The target is a Chryseobacterium transposase InsH N-terminal domain-containing protein: MDRIILKYFYSPGFYGEFISKDLLISRTFEIQLKFFWYFDLGYFPDNDEERRQQRRFTTIKDKLPEDLQRILEKVLQSDIKSILPVRIGTDKVEYATSVHPPTEYYKLEIQNQEKHFDIPYRFSDILIEGKDVELFFDFHVKLKSWIDKEFEIASEGKAVKLNKENNGSP

The starting nanobody, numbered sequentially: EVQLQESGGGLVQAGGSLRLSCAASGSISDIIRMGWYRQAPGKQREVVAVIRSSGITNYVDSVKGRFTISRDNAKNTVYLQMNSLKPEDTAVYYCNVWSLENYDEPEWGKGTLVTVSS

Co-folded model of the target and the binder:
Amino acid sequence: MDRIILKYFYSPGFYGEFISKDLLISRTFEIQLKFFWYFDLGYFPDNDEERRQQRRFTTIKDKLPEDLQRILEKVLQSDIKSILPVRIGTDKVEYATSVHPPTEYYKLEIQNQEKHFDIPYRFSDILIEGKDVELFFDFHVKLKSWIDKEFEIASEGKAVKLNKENNGSP
Amino acid sequence: EVQLQESGGGLVQAGGSLRLSCAASGSISDIIRMGWYRQAPGKQREVVAVIRSSGITNYVDSVKGRFTISRDNAKNTVYLQMNSLKPEDTAVYYCNVWSLENYDEPEWGKGTLVTVSS
């Protein structure tokens, strides 16, 4: 794999899908996407062998989709200093905190400088102002959608899900 | 090149409703977001509602629960349904489409006047 220009990491918090995600993107848009997840047995295993057999490590090597390549190229040329929201007027935009939020971050080269962006919990709830932050947000949402689609394909829908009650169809 | 045309403005009594439309002529690819902004006399233009390419919507607090933004991707049209209108909603409403192609110079419509009488 060529020089790595972007790393994305996600580890679940207290609620949500029980999946860790690790993405590397090279300078030539080759990707290595790793998942750590649990196969759903339909019950909680009570012996070490079953628990060990539930664990899955999945690696996908591919090329970043072209639409994501175009957005990423713009992000890499942007002038982003920070992804924290800028206060706007009296209609203040805030993001929520959780007792046990997921860990989600990027390491990437922007204008040949390494940046580290921690993604705040519920980042999508924020009314964002700032051209380059909006661009990064668009990339982030589309990248997650693509990663989640790749996981559903690779797992065939058989992963353990922490919230089983309303996790069905719309 | 993209041109935007707003429609649906007008005079309405407080408590009434209007639906704004913004049609984009031309081809738009790699949309980042579409949105509605407004400018009241003597004030700065402010964001009202945005809809992102993902379908995620955001609203300024003063219109939450009253206004709904939506779009029809096949028609390159964004809508703003405005219910329970108040005199303070009186403004010129502008639509905006922002894409990778027009990243540095986002396209703005010419605006449509909404007047809410008491």

All structures and binding effects here are inferred by computation rather than observed.

Q: Binder Asp30, in CDR1, forms a salt bridge with target Arg70. Does D30N gain or lose affinity against the starting baseline?

A: Neither; predicted affinity is about the same, and the baseline stays. Neutral Asn30 only grazes Arg70, suggesting that this bridge adds little.

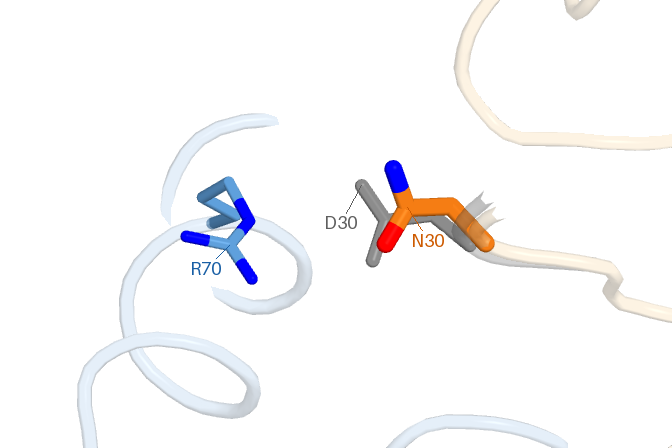
D30N beside target Arg70, with the old side chain gray, the new one orange and the target blue. Dashes in these pictures mark polar contacts in a single prediction; the description keeps to bonds found in a majority of the models.

Q: Binder Ile32 rests against target Asp138, while CDR3's Tyr103 meets target Lys74, Lys131 and Leu135 and hydrogen-bonds to Asp132. Is I32S/Y103T better, worse or a tie?

A: Far worse in the prediction, with no reliable placement. Small polar side chains probably leave gaps, though neither swap can be singled out.

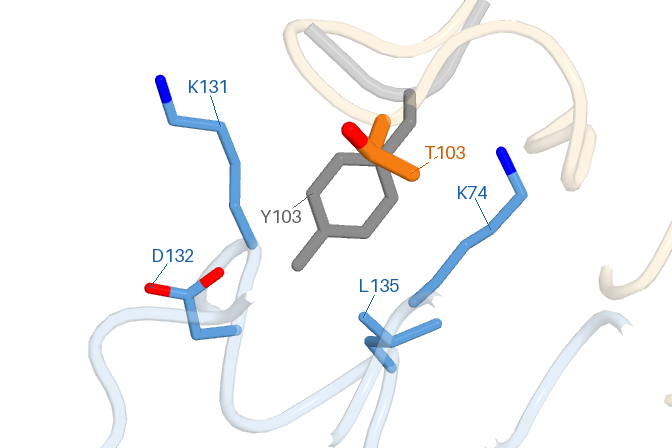
Y103T with target Lys74, Lys131, Asp132 and Leu135.

Q: What does D30W/I32N do to the interaction, replacing CDR1's contacts with target Arg70 and Asp138?

A: It greatly loosens the modelled interaction, leaving the pose uncertain. Since binder position 30 tolerates losing its charge, tryptophan's bulk or the missing isoleucine is the likelier cause.

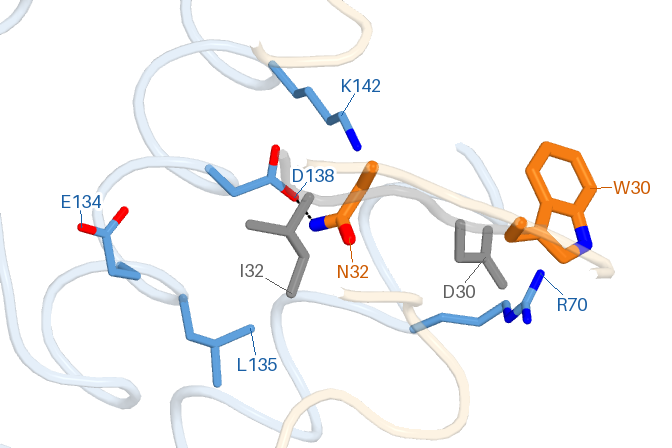
D30W/I32N near target Arg70, Asp138 and Lys142.

Q: In CDR2, Arg52 pairs with target Glu134 and leans on Phe137, while binder Tyr59 brushes target Leu127. Does R52D/Y59R gain or lose affinity?

A: It loses predicted affinity and has no dependable pose. Aspartate may repel Glu134, although the second swap could also contribute.

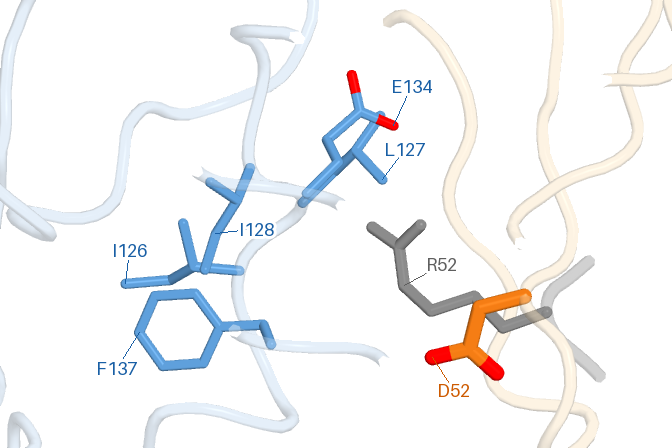
R52D near target Leu127, Glu134 and Phe137.

Q: Y103E puts an acid where the binder's ring meets target Lys74, Lys131, Asp132 and Leu135. Better, worse or a tie?

A: Worse, as computed, with the contacts unresolved. The nearby lysines apparently cannot compensate for losing the ring and placing negative charge near Asp132.

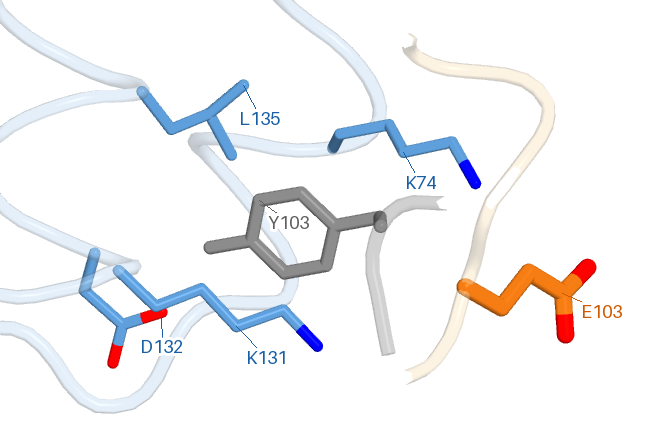
Y103E with target Lys74, Lys131, Asp132 and Leu135.

Q: Binder Arg52 bridges to target Glu134, and its neighbour Ser53 hydrogen-bonds to target Lys142. How does R52N/S53Q affect the interaction?

A: The predicted interaction loosens sharply, and no clear pose emerges. Losing the positive charge may matter, as may fitting a longer side chain at 53.

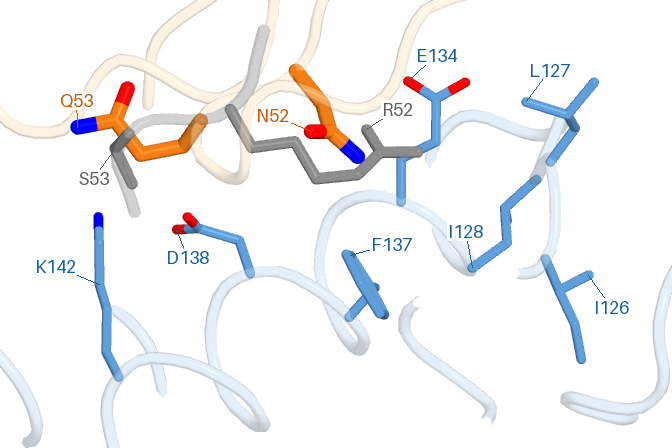
R52N/S53Q near target Glu134, Phe137, Asp138 and Lys142.

Q: Y103F/D104G removes the binder hydroxyl bonded to target Asp132 and the carboxylate paired with target Lys131. Does affinity rise or fall?

A: Predicted affinity falls steeply, without a trustworthy pose. Keeping the ring seems insufficient when these polar contacts go, and glycine may also make CDR3 floppier.

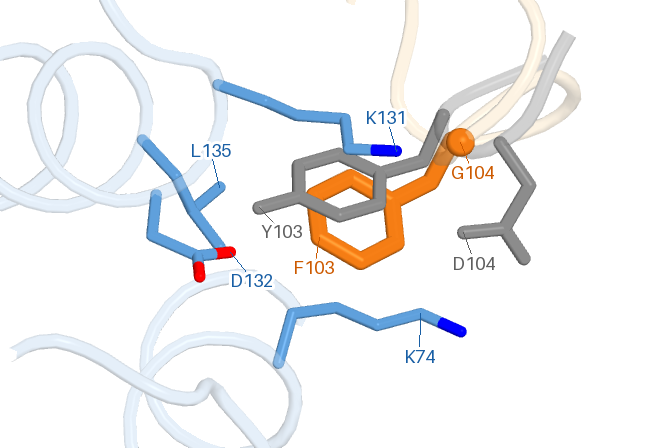
Y103F/D104G with target Lys74, Lys131, Asp132 and Leu135.

Q: CDR3's Leu100 lies against target Arg70, Ile71 and Lys74, and its Tyr103 reaches target Lys131 and Leu135. How does L100V/Y103N compare with the baseline?

A: It is predicted to be worse, and its placement is uncertain. Both swaps shorten side chains, plausibly reducing packing against the target's helices.

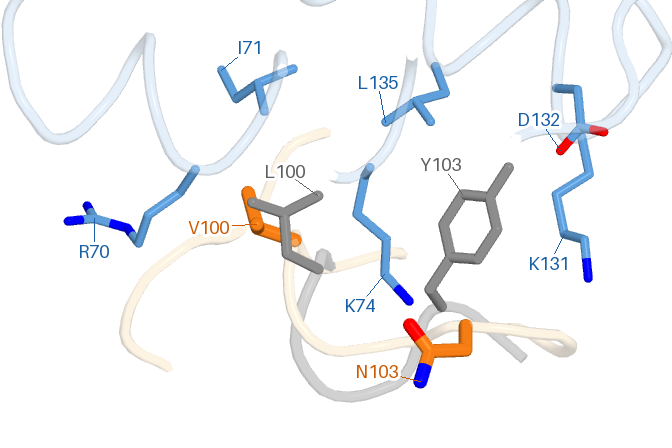
L100V/Y103N laid onto the earlier pose, near target Ile71, Lys74, Lys131 and Leu135.

Q: CDR3's Glu105 and Pro106 make no lasting contact with the target. What does E105D/P106D do to the interaction?

A: It greatly tightens the predicted interaction, and this mutant becomes the baseline. Binder Asp106 takes over from Asp104 in the salt bridge to target Lys131, while binder Asp105 remains unengaged. Elsewhere, binder Ile32 reaches target Leu135 and binder Asn58 bonds to the backbone of target Ile126. A better-placed charge may explain the gain, but removing proline or shortening residue 105 could also reshape the loop.

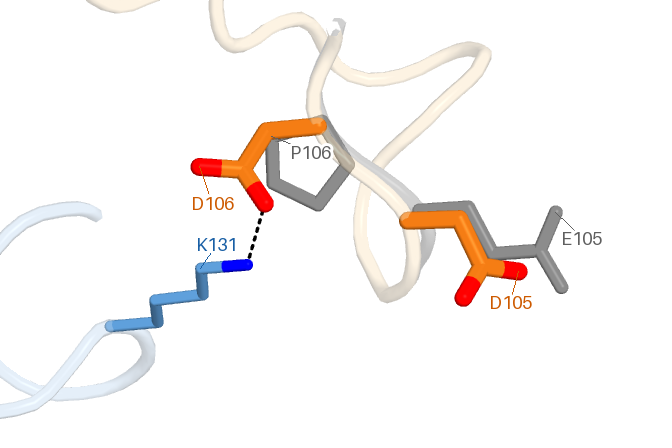
E105D/P106D with target Lys131.

Q: L100Y puts an aromatic ring where the binder's leucine touches target Arg70, Ile71 and Lys74. Does it gain or lose affinity?

A: It gains predicted affinity and joins E105D/P106D in the baseline. Tyr100 nestles against target Ile71, Lys74, Leu135 and Asp138, hydrogen-bonding to the last. Its length and polar tip probably suit this partly nonpolar site with an acid at its edge. Binder Arg52 also gains a bond to the backbone of target Ile128, while binder Asp30 loses its salt bridge.

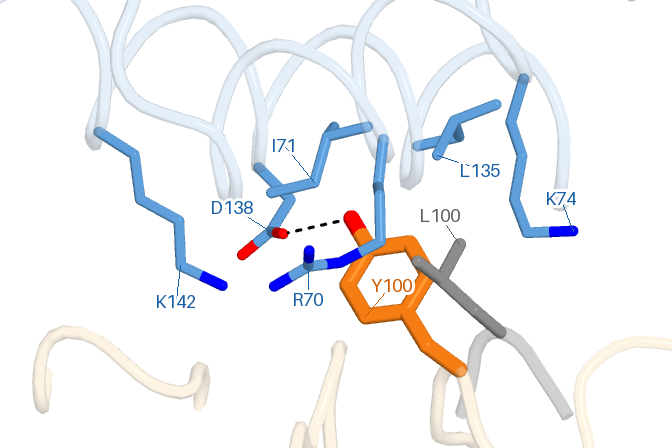
L100Y among target Ile71, Lys74, Leu135 and Asp138.

Q: Binder Ser53 now hydrogen-bonds to target Asp138. Is S53K better, worse or a tie?

A: Far worse by prediction, with no convincing pose. Lysine could attract Asp138, but it may be too long here and be repelled by target Lys142.

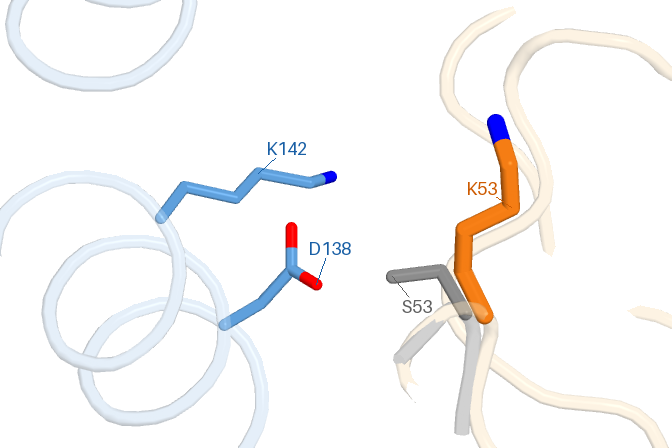
S53K with target Asp138 and Lys142.

Q: Binder Asp106 forms a salt bridge with target Lys131. What does D106L do to the interaction?

A: It loosens the computed interaction considerably. Leu106 finds no stable partner, and binder Asp104 resumes its bridge to Lys131 without making up the loss. This suggests that the aspartate itself matters at 106, beyond the removal of proline.

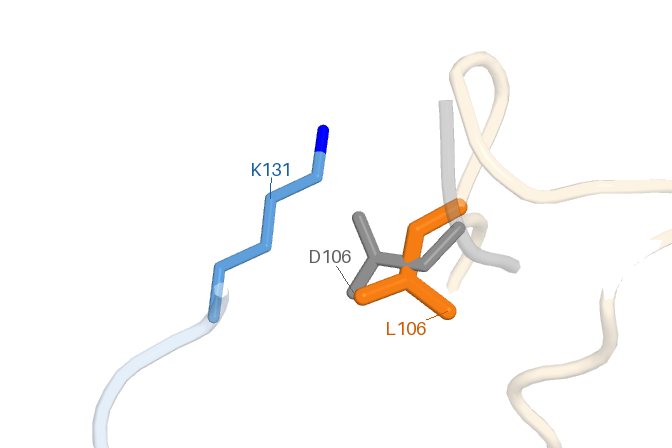
D106L with target Lys131.

Q: Binder Tyr100 spans target Ile71, Lys74, Leu135 and Asp138. Does Y100T gain or lose affinity?

A: It loses a great deal of predicted affinity. Thr100 keeps no consistent contact with the target, probably because it is too short to reach.

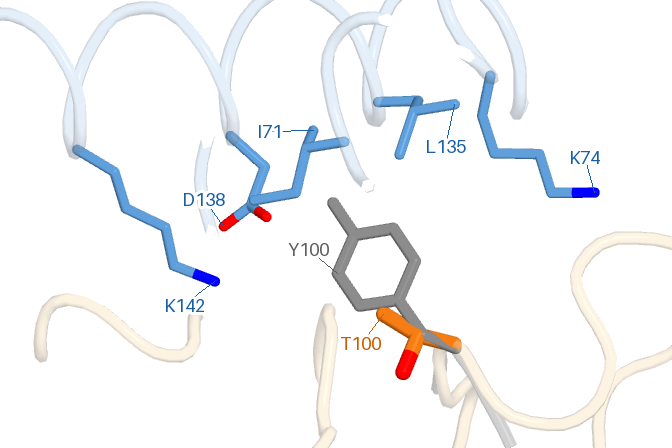
Y100T among target Ile71, Lys74, Leu135 and Asp138.

Q: Binder Arg33, in CDR1, and Arg52 both form salt bridges with target Glu134. Is R33H/R52K better, worse or a tie?

A: Much worse in the model, with the pose unresolved. Histidine is mostly neutral, and lysine lacks arginine's broad hydrogen-bonding head, so either swap could undermine the pairing.

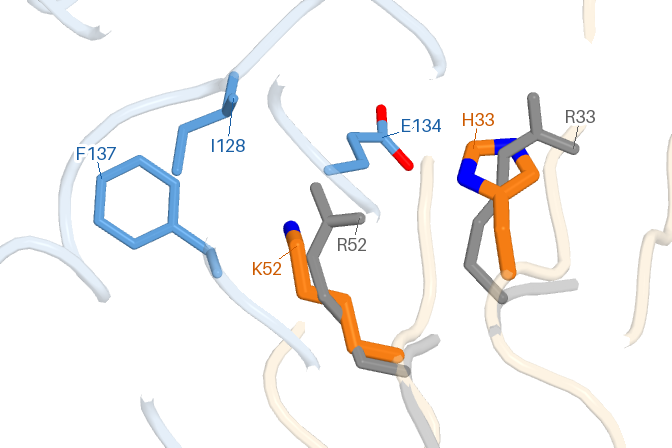
R33H/R52K with target Ile128, Glu134 and Phe137.

Q: Binder Ile32 and Ser53 both contact target Asp138. How does I32K/S53R affect the interaction?

A: It is expected to loosen greatly, and the mutant cannot be placed reliably. Crowding, or repulsion from target Lys142, may outweigh any attraction to Asp138, echoing S53K.

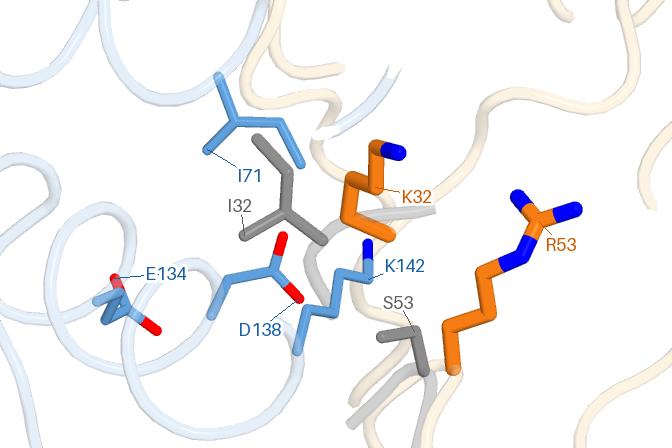
I32K/S53R laid onto the earlier pose, with target Ile71, Glu134, Asp138 and Lys142.

Q: Y100F removes the binder hydroxyl that bonds to target Asp138. Does affinity rise or fall?

A: Predicted affinity falls, though less than with threonine. Phe100 still touches target Ile71 and Leu135 but loses Lys74 and Asp138, suggesting that ring and hydroxyl both contribute.

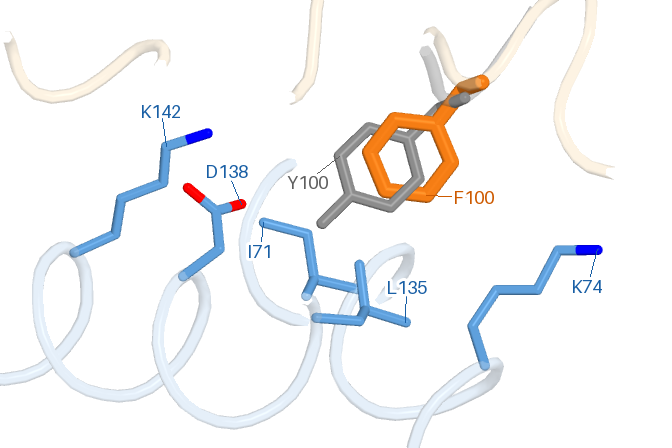
Y100F among target Ile71, Lys74, Leu135 and Asp138.

The best design, predicted to bind far better than the start and with a confidently modelled interface, carries L100Y/E105D/P106D: EVQLQESGGGLVQAGGSLRLSCAASGSISDIIRMGWYRQAPGKQREVVAVIRSSGITNYVDSVKGRFTISRDNAKNTVYLQMNSLKPEDTAVYYCNVWSYENYDDDEWGKGTLVTVSS

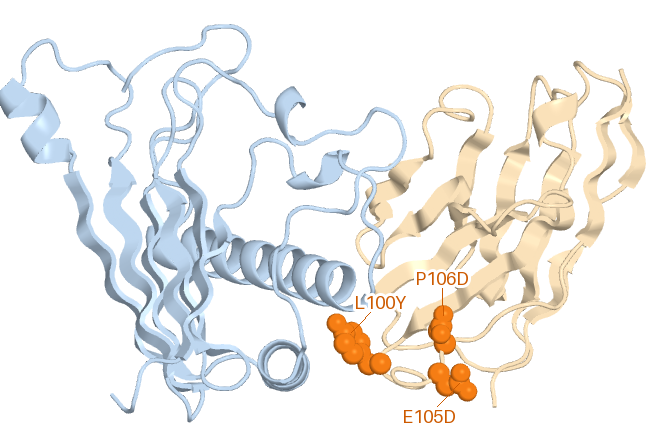
The final complex, with the target pale blue, the binder pale orange and the L100Y/E105D/P106D side chains as orange spheres.

Against this target, the predictions favor a binder with tyrosine at 100, its ring against target Ile71 and Leu135 and its hydroxyl toward Asp138, and aspartate at 106 to pair with target Lys131. They also favor keeping Tyr103 against target Lys74 and Leu135, and a small hydrogen-bonding serine at 53. The binder's Arg33 and Arg52 at target Glu134, and its Ile32 beside target Asp138, look worth keeping too, though that evidence comes only from double swaps. Its charge at 30 appears dispensable.

The predictions argue against a short side chain at binder position 100, replacing the ring at 103, long positive side chains at 53, and removing the charges that face target Glu134 and Lys131.